Substitutions in a nanobody designed against a YlbF family regulator

The target was a YlbF family regulator from Halobacteria: MSEHVTTNSAVDDRLAAFIETITESEPYQQFVDSQQQLKADDDAQELLREFQTKQQQLQRDGFDQETMGELRELKAEMEDNETISDVRAAEAELVTLLEQTNDIISEKIGQEFAQTTGGGCC

The starting binder was a nanobody of 118 residues: QVQLQESGGGLVQPGGSLRLSCAASGFTFSNYAMSWVRQAPGEGREWVSSILLTPFSFYYADSVKGRFTIARDNVKNTLYLLMDSLKSDDTAVYYCARGRTLDSASSWGQGTQVTVSS

The predicted pose of the binder on its target:
């Protein structure tokens, strides 16, 4: 039995345990729950379809002031929709958790964890 | 190696529109929150907008809310900023950044100049 195989397996096991801890966390569970509610909300789903359609139209066809105005109004409706707002808030907390986790790991190993230039500004 | 390359800046009149693009490579683009940050001459950097992992999880600074639209295309690995109703106060170098906030941004390019002048 090779120590290299055992060492790699131990890292994999601990990474899996870490991922399980994240998926059991309150921010992750709230994100999953909010997505389930979004999936079941027909009014919210229609708003999302309209928004994506207008966004794709602008990306494909370029600037159109009428479509930009409609997109702006759709964004306002989405911000007022409670189900969509709940998903956005839960995702923001989850992303915050993940970014903080990356910063802690990067600090502990003395270099960037995610093969990037770092988690800090400037 | 993470690379971000901004484009689409230019000179426009007040009330005009521009679309900025940011081509991303060297990482799994769809797994990261992305941001636009701008810097006017002689000023510090100002967060403009962020988009999280889903295309509808977007946020804007109060100064640009209602006028700017952030979007991402995870197939083309491209981040966009659609700017409408531009004002002279929007004149700045615009940077694409990986991360949700100014403090968490990990990489950015050289930026693209936006100048709003009559």
């Amino acid at each position: 039995m090779s120590e290299h195989v055992t060492t790699n397996s131990a890292v994999d096991d601990r990474l899996a345990a870490f991922i399980e801890t994240i998926t059991e966390s309150e921010p992750y569970q709230q994100f999953v729950d909010s997505q389930q509610q979004l999936k079941a909300d027909d009014d919210a789903q229609e708003l999302l379809r309209e928004f994506q359609t207008k966004q794709q139209q602008l990306q494909r066809d370029g600037f159109d002031q009428e479509t930009m105005g409609e997109l702006r109004e759709l964004k306002a409706e989405m911000e007022d929709n409670e189900t969509i707002s709940d998903v956005r808030a839960a995702e923001a907390e989850l992303v915050t958790l993940l970014e903080q986790t990356n910063d802690i790991i990067s600090e502990k190993i003395g270099q960037e964890f995610a093969q990037t230039t770092g988690g800090g500004c400037c | 190696q993470v690379q971000l390359q901004e484009s689409g800046g230019g000179l426009v009149q007040p009330g005009g529109s521009l679309r900025l693009s940011c081509a991303a490579s060297g990482f799994t683009f769809s797994n990261y929150a992305m941001s636009w940050v701008r810097q006017a001459p002689g000023e510090g950097r100002e967060w403009v907008s962020s988009i999280l992992l889903t295309p509808f999880s977007f946020y804007y600074a109060d100064s640009v809310k209602g006028r700017f639209t952030i979007a991402r295309d995870n197939v083309k690995n491209t981040l966009y900023l659609l700017m409408d109703s531009l004002k002279s106060d929007d004149t700045a170098v615009y940077y694409c950044a990986r991360g949700r906030t100014l403090d968490s941004a990990s990489s950015w390019g050289q930026g693209t100049q936006v100048t709003v002048s009559s």

Residues are numbered sequentially along each chain, without an antibody numbering scheme. All structures and effects on binding described here were computed, and none was measured at the bench.

The site was mostly helical. The nanobody's second binding loop, CDR2, laid Phe56 against target Leu38, Leu48, Val87 and Arg88, set Phe58 near target Phe51, and hydrogen bonded to target Glu91 through Leu53, Thr54 and Ser57. Its third loop, CDR3, met target Val95, Thr96 and Glu99. The framework also took part, with binder Leu82 resting on target Leu58, Phe63 and Met68. Each variant was made from the best design so far and compared with it.

The first substitution, G99K, replaced a CDR3 glycine that only grazed target Glu99. It was predicted to be damaging and was dropped. The lysine found no stable partner, the binder shifted, and the hydrogen bonds from binder Arg100 to target Thr96 and from binder Ser104 to target Glu99 disappeared. The loop may have needed the small size or backbone freedom of glycine to sit as it did.

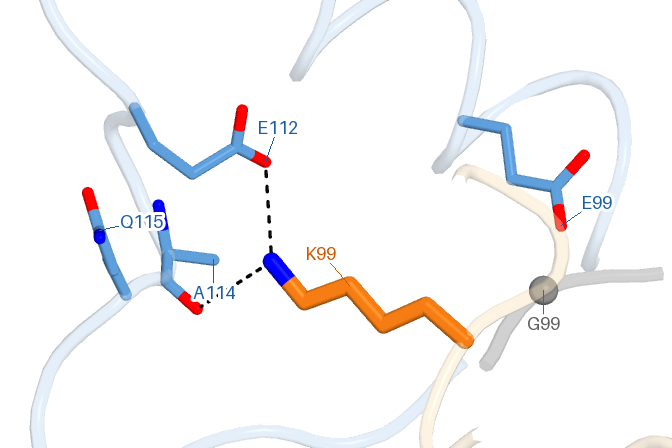
G99K near target Glu99, Glu112, Ala114 and Gln115, with the old residue in gray, the new one in orange and the target's residues in blue. Each close-up shows one of several predicted models, with close polar atoms joined by dashes; the text counts only contacts that most of the models share.

S106T added a methyl group to a CDR3 serine that had no lasting contact with the target. Predicted binding was essentially unchanged, so the starting design stayed. The threonine brushed target Asp103 and Glu112, probably too lightly to matter.

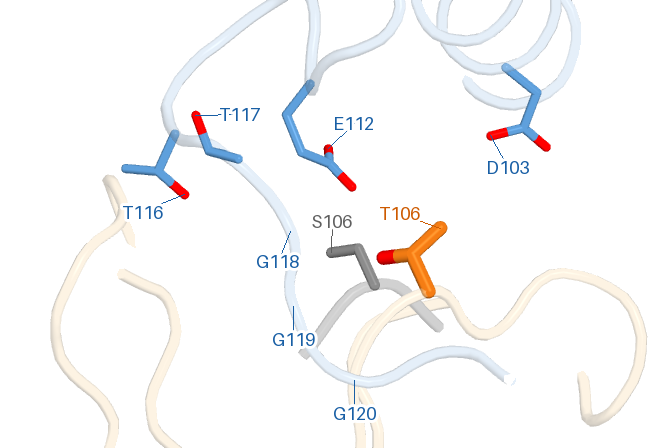
S106T with target Asp103, Glu112 and the stretch from Thr116 to Gly120.

In R98K, a CDR3 arginine without a steady target partner gave way to another positive residue. The substitution was predicted to be tolerated but was not kept. The lysine also stayed clear of the target, while the bonds from binder Arg100 to target Thr96 and binder Ser104 to target Glu99 were lost. Losing those same bonds was therefore unlikely to be the whole explanation for G99K.

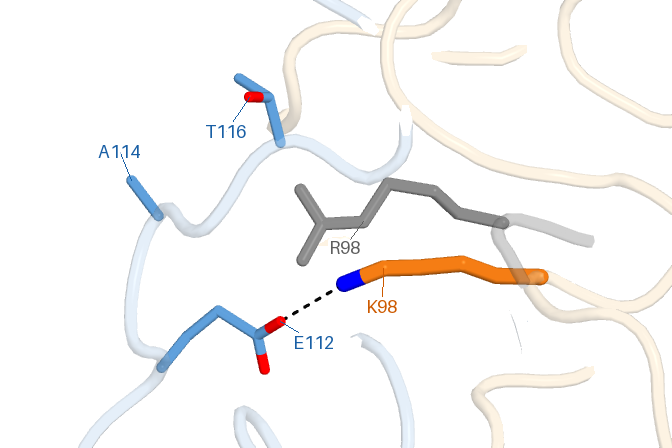
R98K beside target Glu112, Ala114 and Thr116.

S57K altered the CDR2 serine that hydrogen bonded to target Glu91. The result was a large predicted loss, and serine was retained. The variant could not be placed on the target with any confidence, so its contacts were unknown. Lysine might seem a natural partner for glutamate, but binder Leu53 and Thr54 already held Glu91 closely, and a long side chain probably could not fit where a short hydroxyl had.

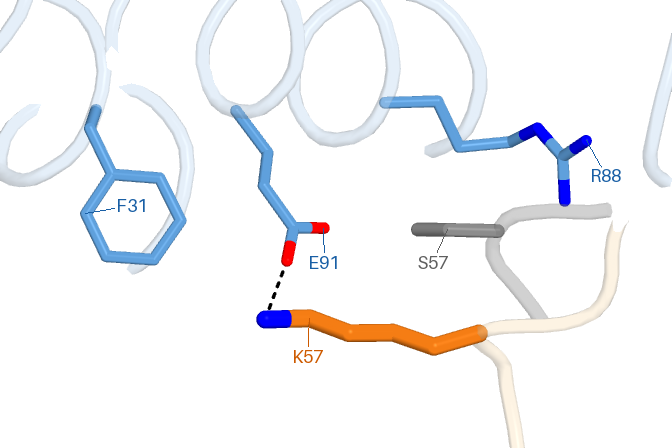
S57K with target Phe31, Arg88 and Glu91.

R100Q replaced a CDR3 arginine that lay against target Val95, hydrogen bonded to Thr96 and bonded through its backbone to Glu99. This was predicted to be advantageous, and the variant became the best design so far. Glutamine preserved those contacts and added a hydrogen bond to the backbone of target Ala92. A shorter, neutral side chain may have suited the uncharged patch formed by Ala92, Val95 and Thr96, so the new bond was not necessarily the cause.

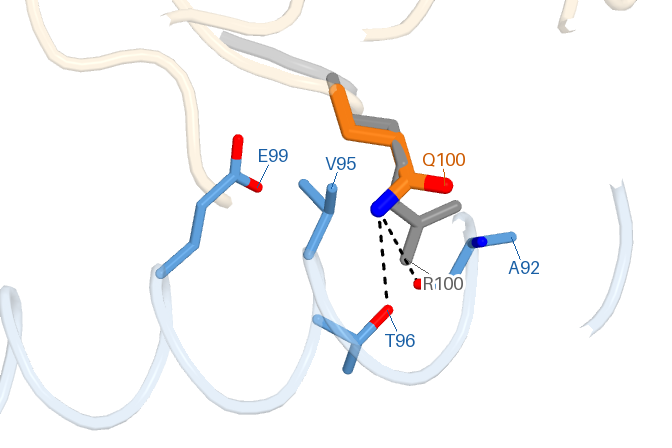
R100Q against target Ala92, Val95, Thr96 and Glu99.

With Gln100 carried forward, Y32T removed a ring in the first loop, CDR1, that rested on target Gly119. There was neither a predicted gain nor a loss, and tyrosine stayed. Threonine made no persistent contact, which suggested that the ring's contact with this target loop contributed little.

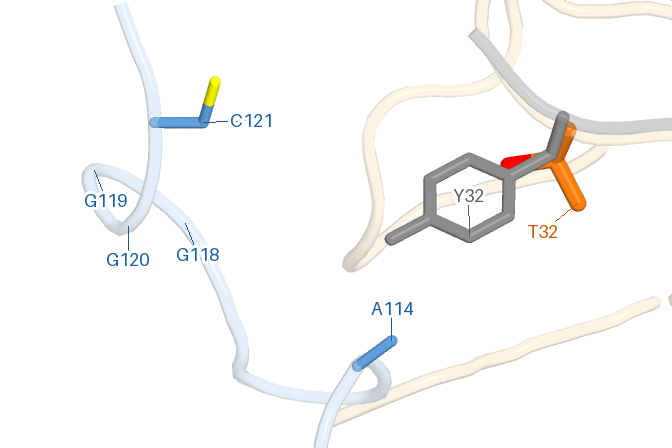
Y32T near target Ala114, Gly118, Gly119, Gly120 and Cys121.

S106T was then tried in the Gln100 background, where binder Ser106 lightly touched target Glu112. It was again predicted to be tolerated and again left behind. Threonine made the same faint contact, so its methyl group apparently found nothing useful to cover.

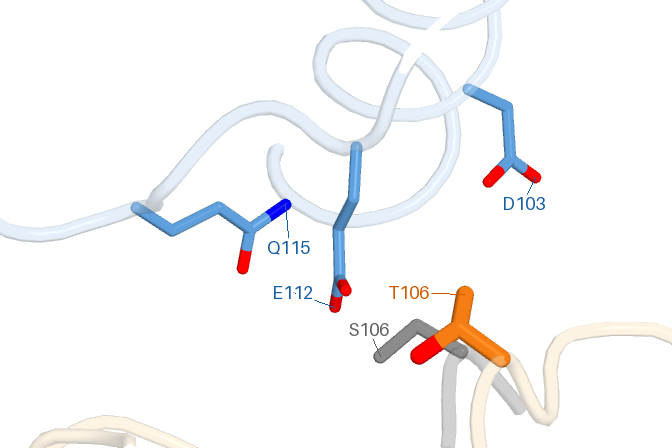
S106T with target Asp103, Glu112 and Gln115.

F58M exchanged a CDR2 ring for a flexible hydrophobic chain. Binder Phe58 had nestled against target Phe51, Lys75 and Met78, with its backbone bonded to Arg88. Predicted binding held about level, and phenylalanine was kept. Methionine lost the contact with target Met78 but maintained the others, suggesting that hydrophobic bulk mattered more here than an aromatic ring.

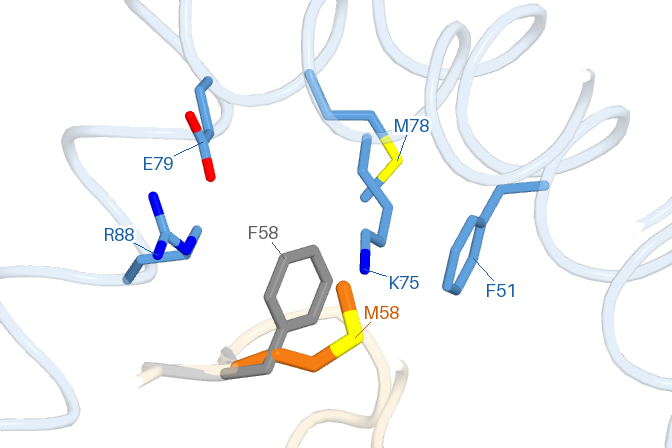
F58M among target Phe51, Lys75, Met78, Glu79 and Arg88.

A33S put a hydroxyl on a CDR1 alanine in glancing contact with target Val95 and Glu99. A predicted loss followed, and the variant was discarded. Serine grazed only Val95. So small a change in contacts did not explain the result, although placing an unpaired polar group near a hydrophobic side chain could have carried a cost.

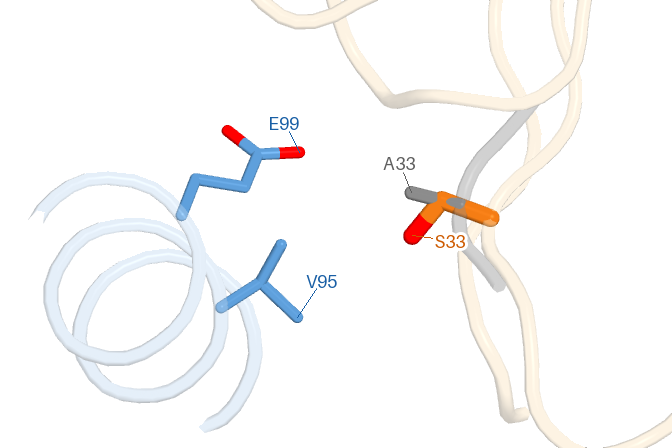
A33S beside target Val95 and Glu99.

Also in CDR1, F27M replaced a phenylalanine that had no regular contact with the target. The change was predicted to be neutral and was not adopted. Methionine just reached target Thr116, as might be expected of a position on the fringe of the interface.

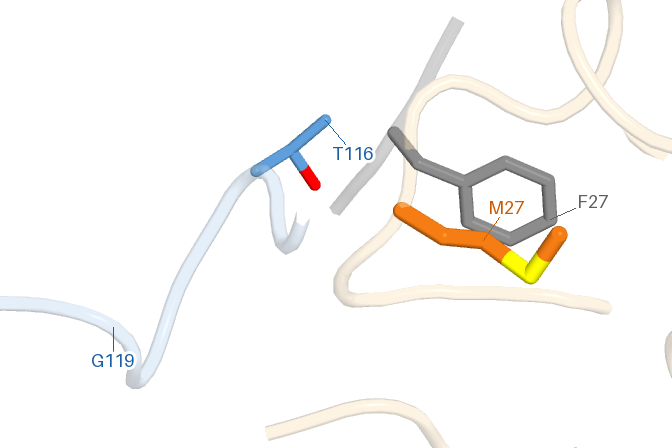
F27M near target Thr116 and Gly119.

Q100M returned to the binder glutamine that lay on target Val95 and hydrogen bonded to Ala92, Thr96 and Glu99. Methionine was predicted to be tolerated, though glutamine remained in place. The new side chain rested against target Ala92, Val95 and Thr96, and only the backbone bond to Glu99 survived. Packing could evidently stand in for side-chain hydrogen bonds, and the earlier predicted gain may have come from removing arginine's charge or bulk.

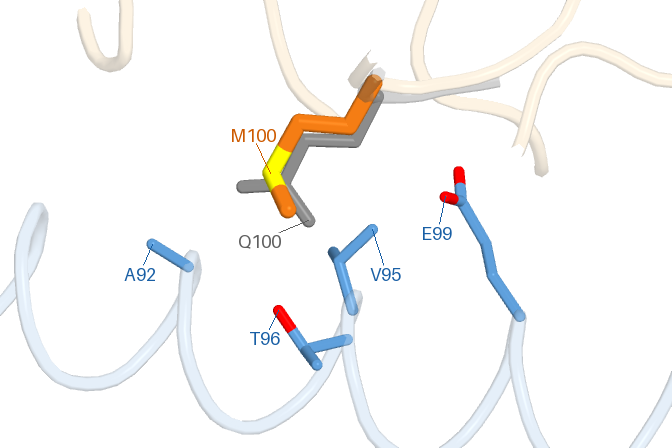
Q100M against target Ala92, Val95, Thr96 and Glu99.

Y59A cut back a CDR2 tyrosine that hydrogen bonded to the backbone of target Arg88. It made little difference to predicted binding and was not carried forward. Alanine had no stable contact, but its surroundings adjusted. Binder Phe56 stopped leaning on target Arg88, binder Phe58 traded its backbone bond to that arginine for packing, and the backbone of binder Gly66 bonded to target Arg72. These new contacts may have offset the lost ones.

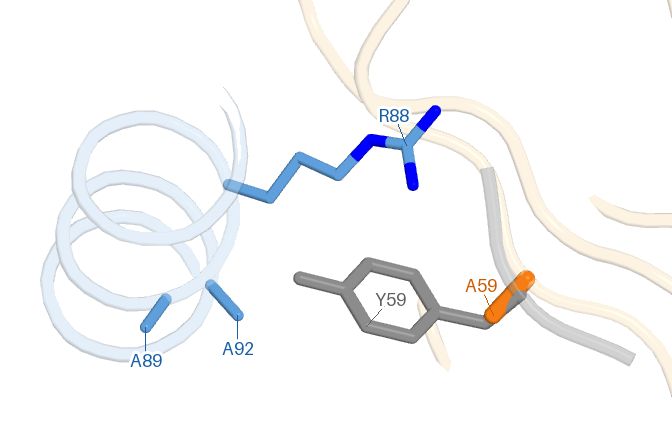
Y59A with target Arg88, Ala89 and Ala92.

S106H introduced a ring where the binder's serine had skimmed target Glu112. This too was predicted to be tolerated, and serine stayed. Histidine made only marginal contacts with target Asn102, Asp103 and Glu112, while the backbone bond from binder Gly66 to target Arg72 appeared again. Position 106 seemed too loosely engaged to distinguish among the side chains tried.

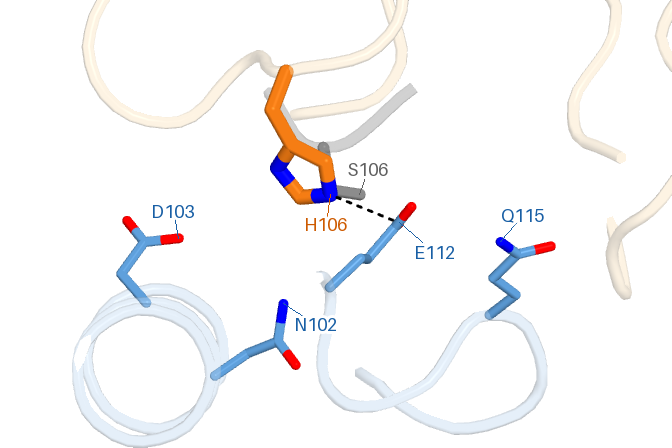
S106H near target Asn102, Asp103, Glu112 and Gln115.

S104K replaced a CDR3 serine that sat against target Glu99 and hydrogen bonded to it. The substitution was predicted to be damaging and was set aside. Lysine still lay against Glu99 and formed a salt bridge with target Asp103, but the hydrogen bond was gone. A salt bridge must repay the cost of ordering a long side chain and stripping water from the charges, and this one probably gave less than the short serine bond had.

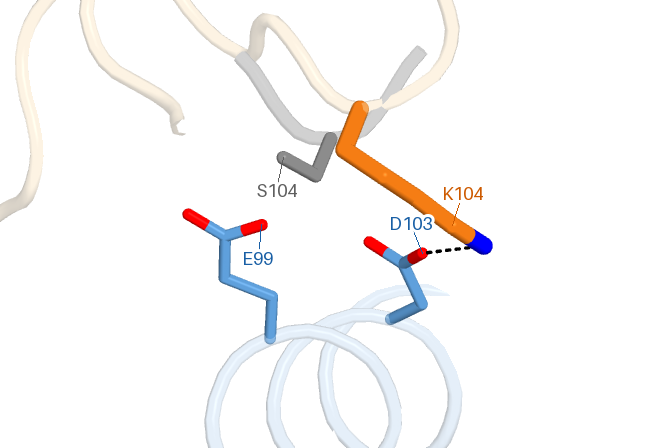
S104K beside target Glu99 and Asp103.

P55G removed the ring of a CDR2 proline that made slight contact with target Phe51 and Gln55. The outcome was a predicted loss, so glycine was not kept. It brushed only Phe51, and the neighboring binder Phe56 lost its packing against target Ile84 and Arg88, along with its backbone bond to Arg88. Being very flexible and lacking a side chain, glycine may have loosened the loop while offering the target nothing in return.

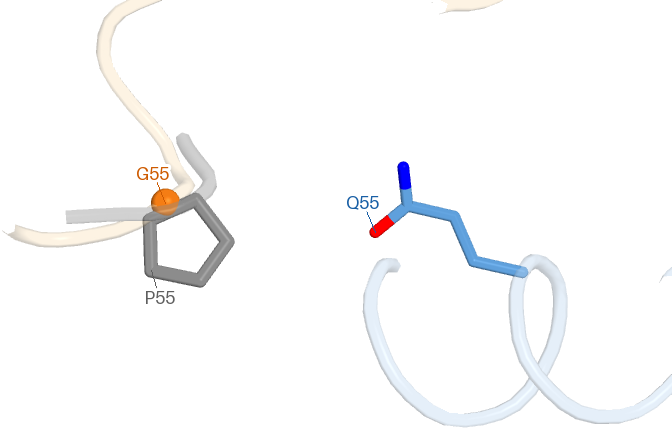
P55G with target Gln55.

S107Y enlarged a CDR3 serine that scarcely reached target Glu112. Predicted binding stayed about the same, and the best design so far was unchanged. The tyrosine both lay against Glu112 and hydrogen bonded to it. Such contacts with a charged loop residue may have been worth little more than the contacts with water that they replaced.

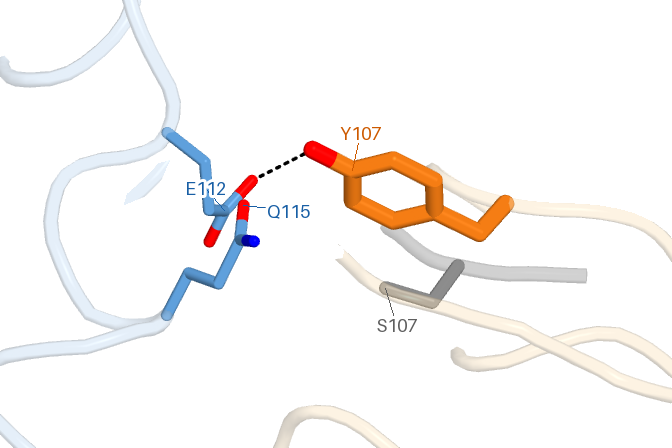
S107Y near target Glu112 and Gln115.

R98M removed the charge from binder Arg98, which in this background grazed target Ala114 and Gln115. The variant was predicted to be tolerated but was not taken further. Methionine had no settled target contact, and elsewhere binder Thr69 gained a hydrogen bond to target Lys75. Together with R98K, this suggested that the interface depended little on the arginine.

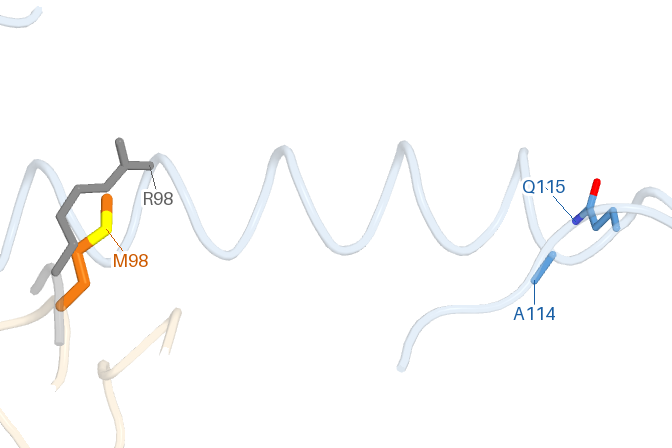
R98M beside target Ala114 and Gln115.

P55W put tryptophan in place of the CDR2 proline that lightly met target Phe51 and Gln55. It brought a predicted gain and gave a new best design so far. The indole ring spread over target Leu48, Phe51 and Gln52, and both binder Thr69 and the backbone of binder Phe68 gained hydrogen bonds to target Lys75. In exchange, binder Phe56 drew away from target Met78 and lost its packing against Arg88, and binder Phe58 lost its backbone bond to Arg88. The likely benefit was covering a largely hydrophobic patch that proline and glycine had hardly reached.

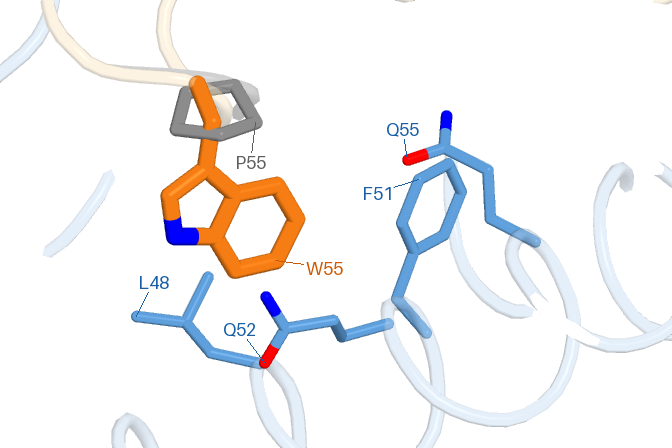
P55W against target Leu48, Phe51, Gln52 and Gln55.

With Trp55 and Gln100 in place, T28S trimmed a CDR1 threonine that had no consistent target contact. No appreciable change in binding was predicted, and threonine was retained. Serine made no steady contact either, presumably because the position lay outside the interface.

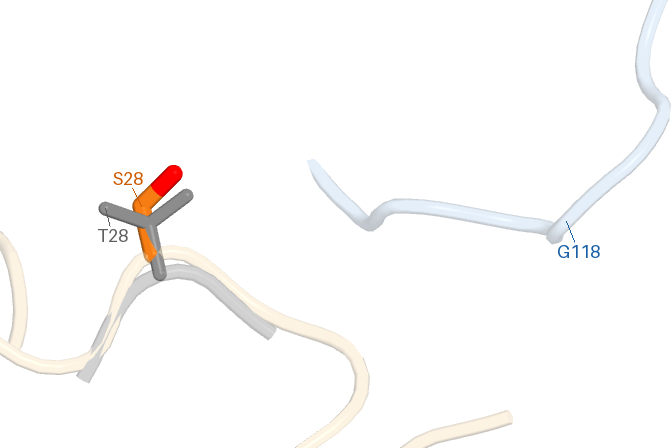
T28S with target Gly118.

The best design overall carried P55W+R100Q, with a large predicted gain over the start and a confidently modelled interface.

Its sequence was: QVQLQESGGGLVQPGGSLRLSCAASGFTFSNYAMSWVRQAPGEGREWVSSILLTWFSFYYADSVKGRFTIARDNVKNTLYLLMDSLKSDDTAVYYCARGQTLDSASSWGQGTQVTVSS

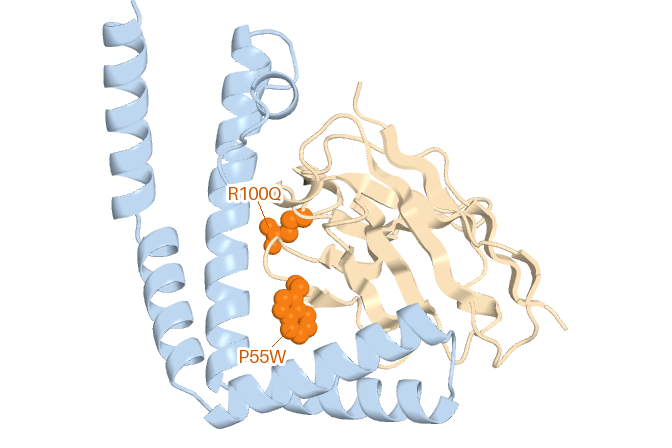
The whole final complex, with the target in pale blue, the binder in pale orange and the side chains of P55W+R100Q as orange spheres.

For this target, the predictions favored an interface centered on CDR2. They favored a large aromatic side chain at binder position 55, over target Leu48 and Phe51, and accepted either phenylalanine or methionine at 58. Small, polar Ser57 was preferred to lysine, joining binder Leu53 and Thr54 around target Glu91. Binder Phe56 and framework residues such as Leu82 supplied further hydrophobic contacts, although they were never varied. In CDR3, the predictions favored a neutral glutamine or methionine at 100, against target Ala92, Val95 and Thr96, and a short hydrogen-bonding serine at 104, facing target Glu99.

The predictions disfavored lysine at binder positions 57, 99 and 104, despite the acidic target residues nearby, as well as glycine at 55 and serine at 33. The substitutions tried at binder positions 27, 28, 32, 59, 98, 106 and 107 made little predicted difference, even when they added contacts. Overall, the predictions favored covering the target's hydrophobic helical surface while keeping small residues next to its Glu91 and Glu99.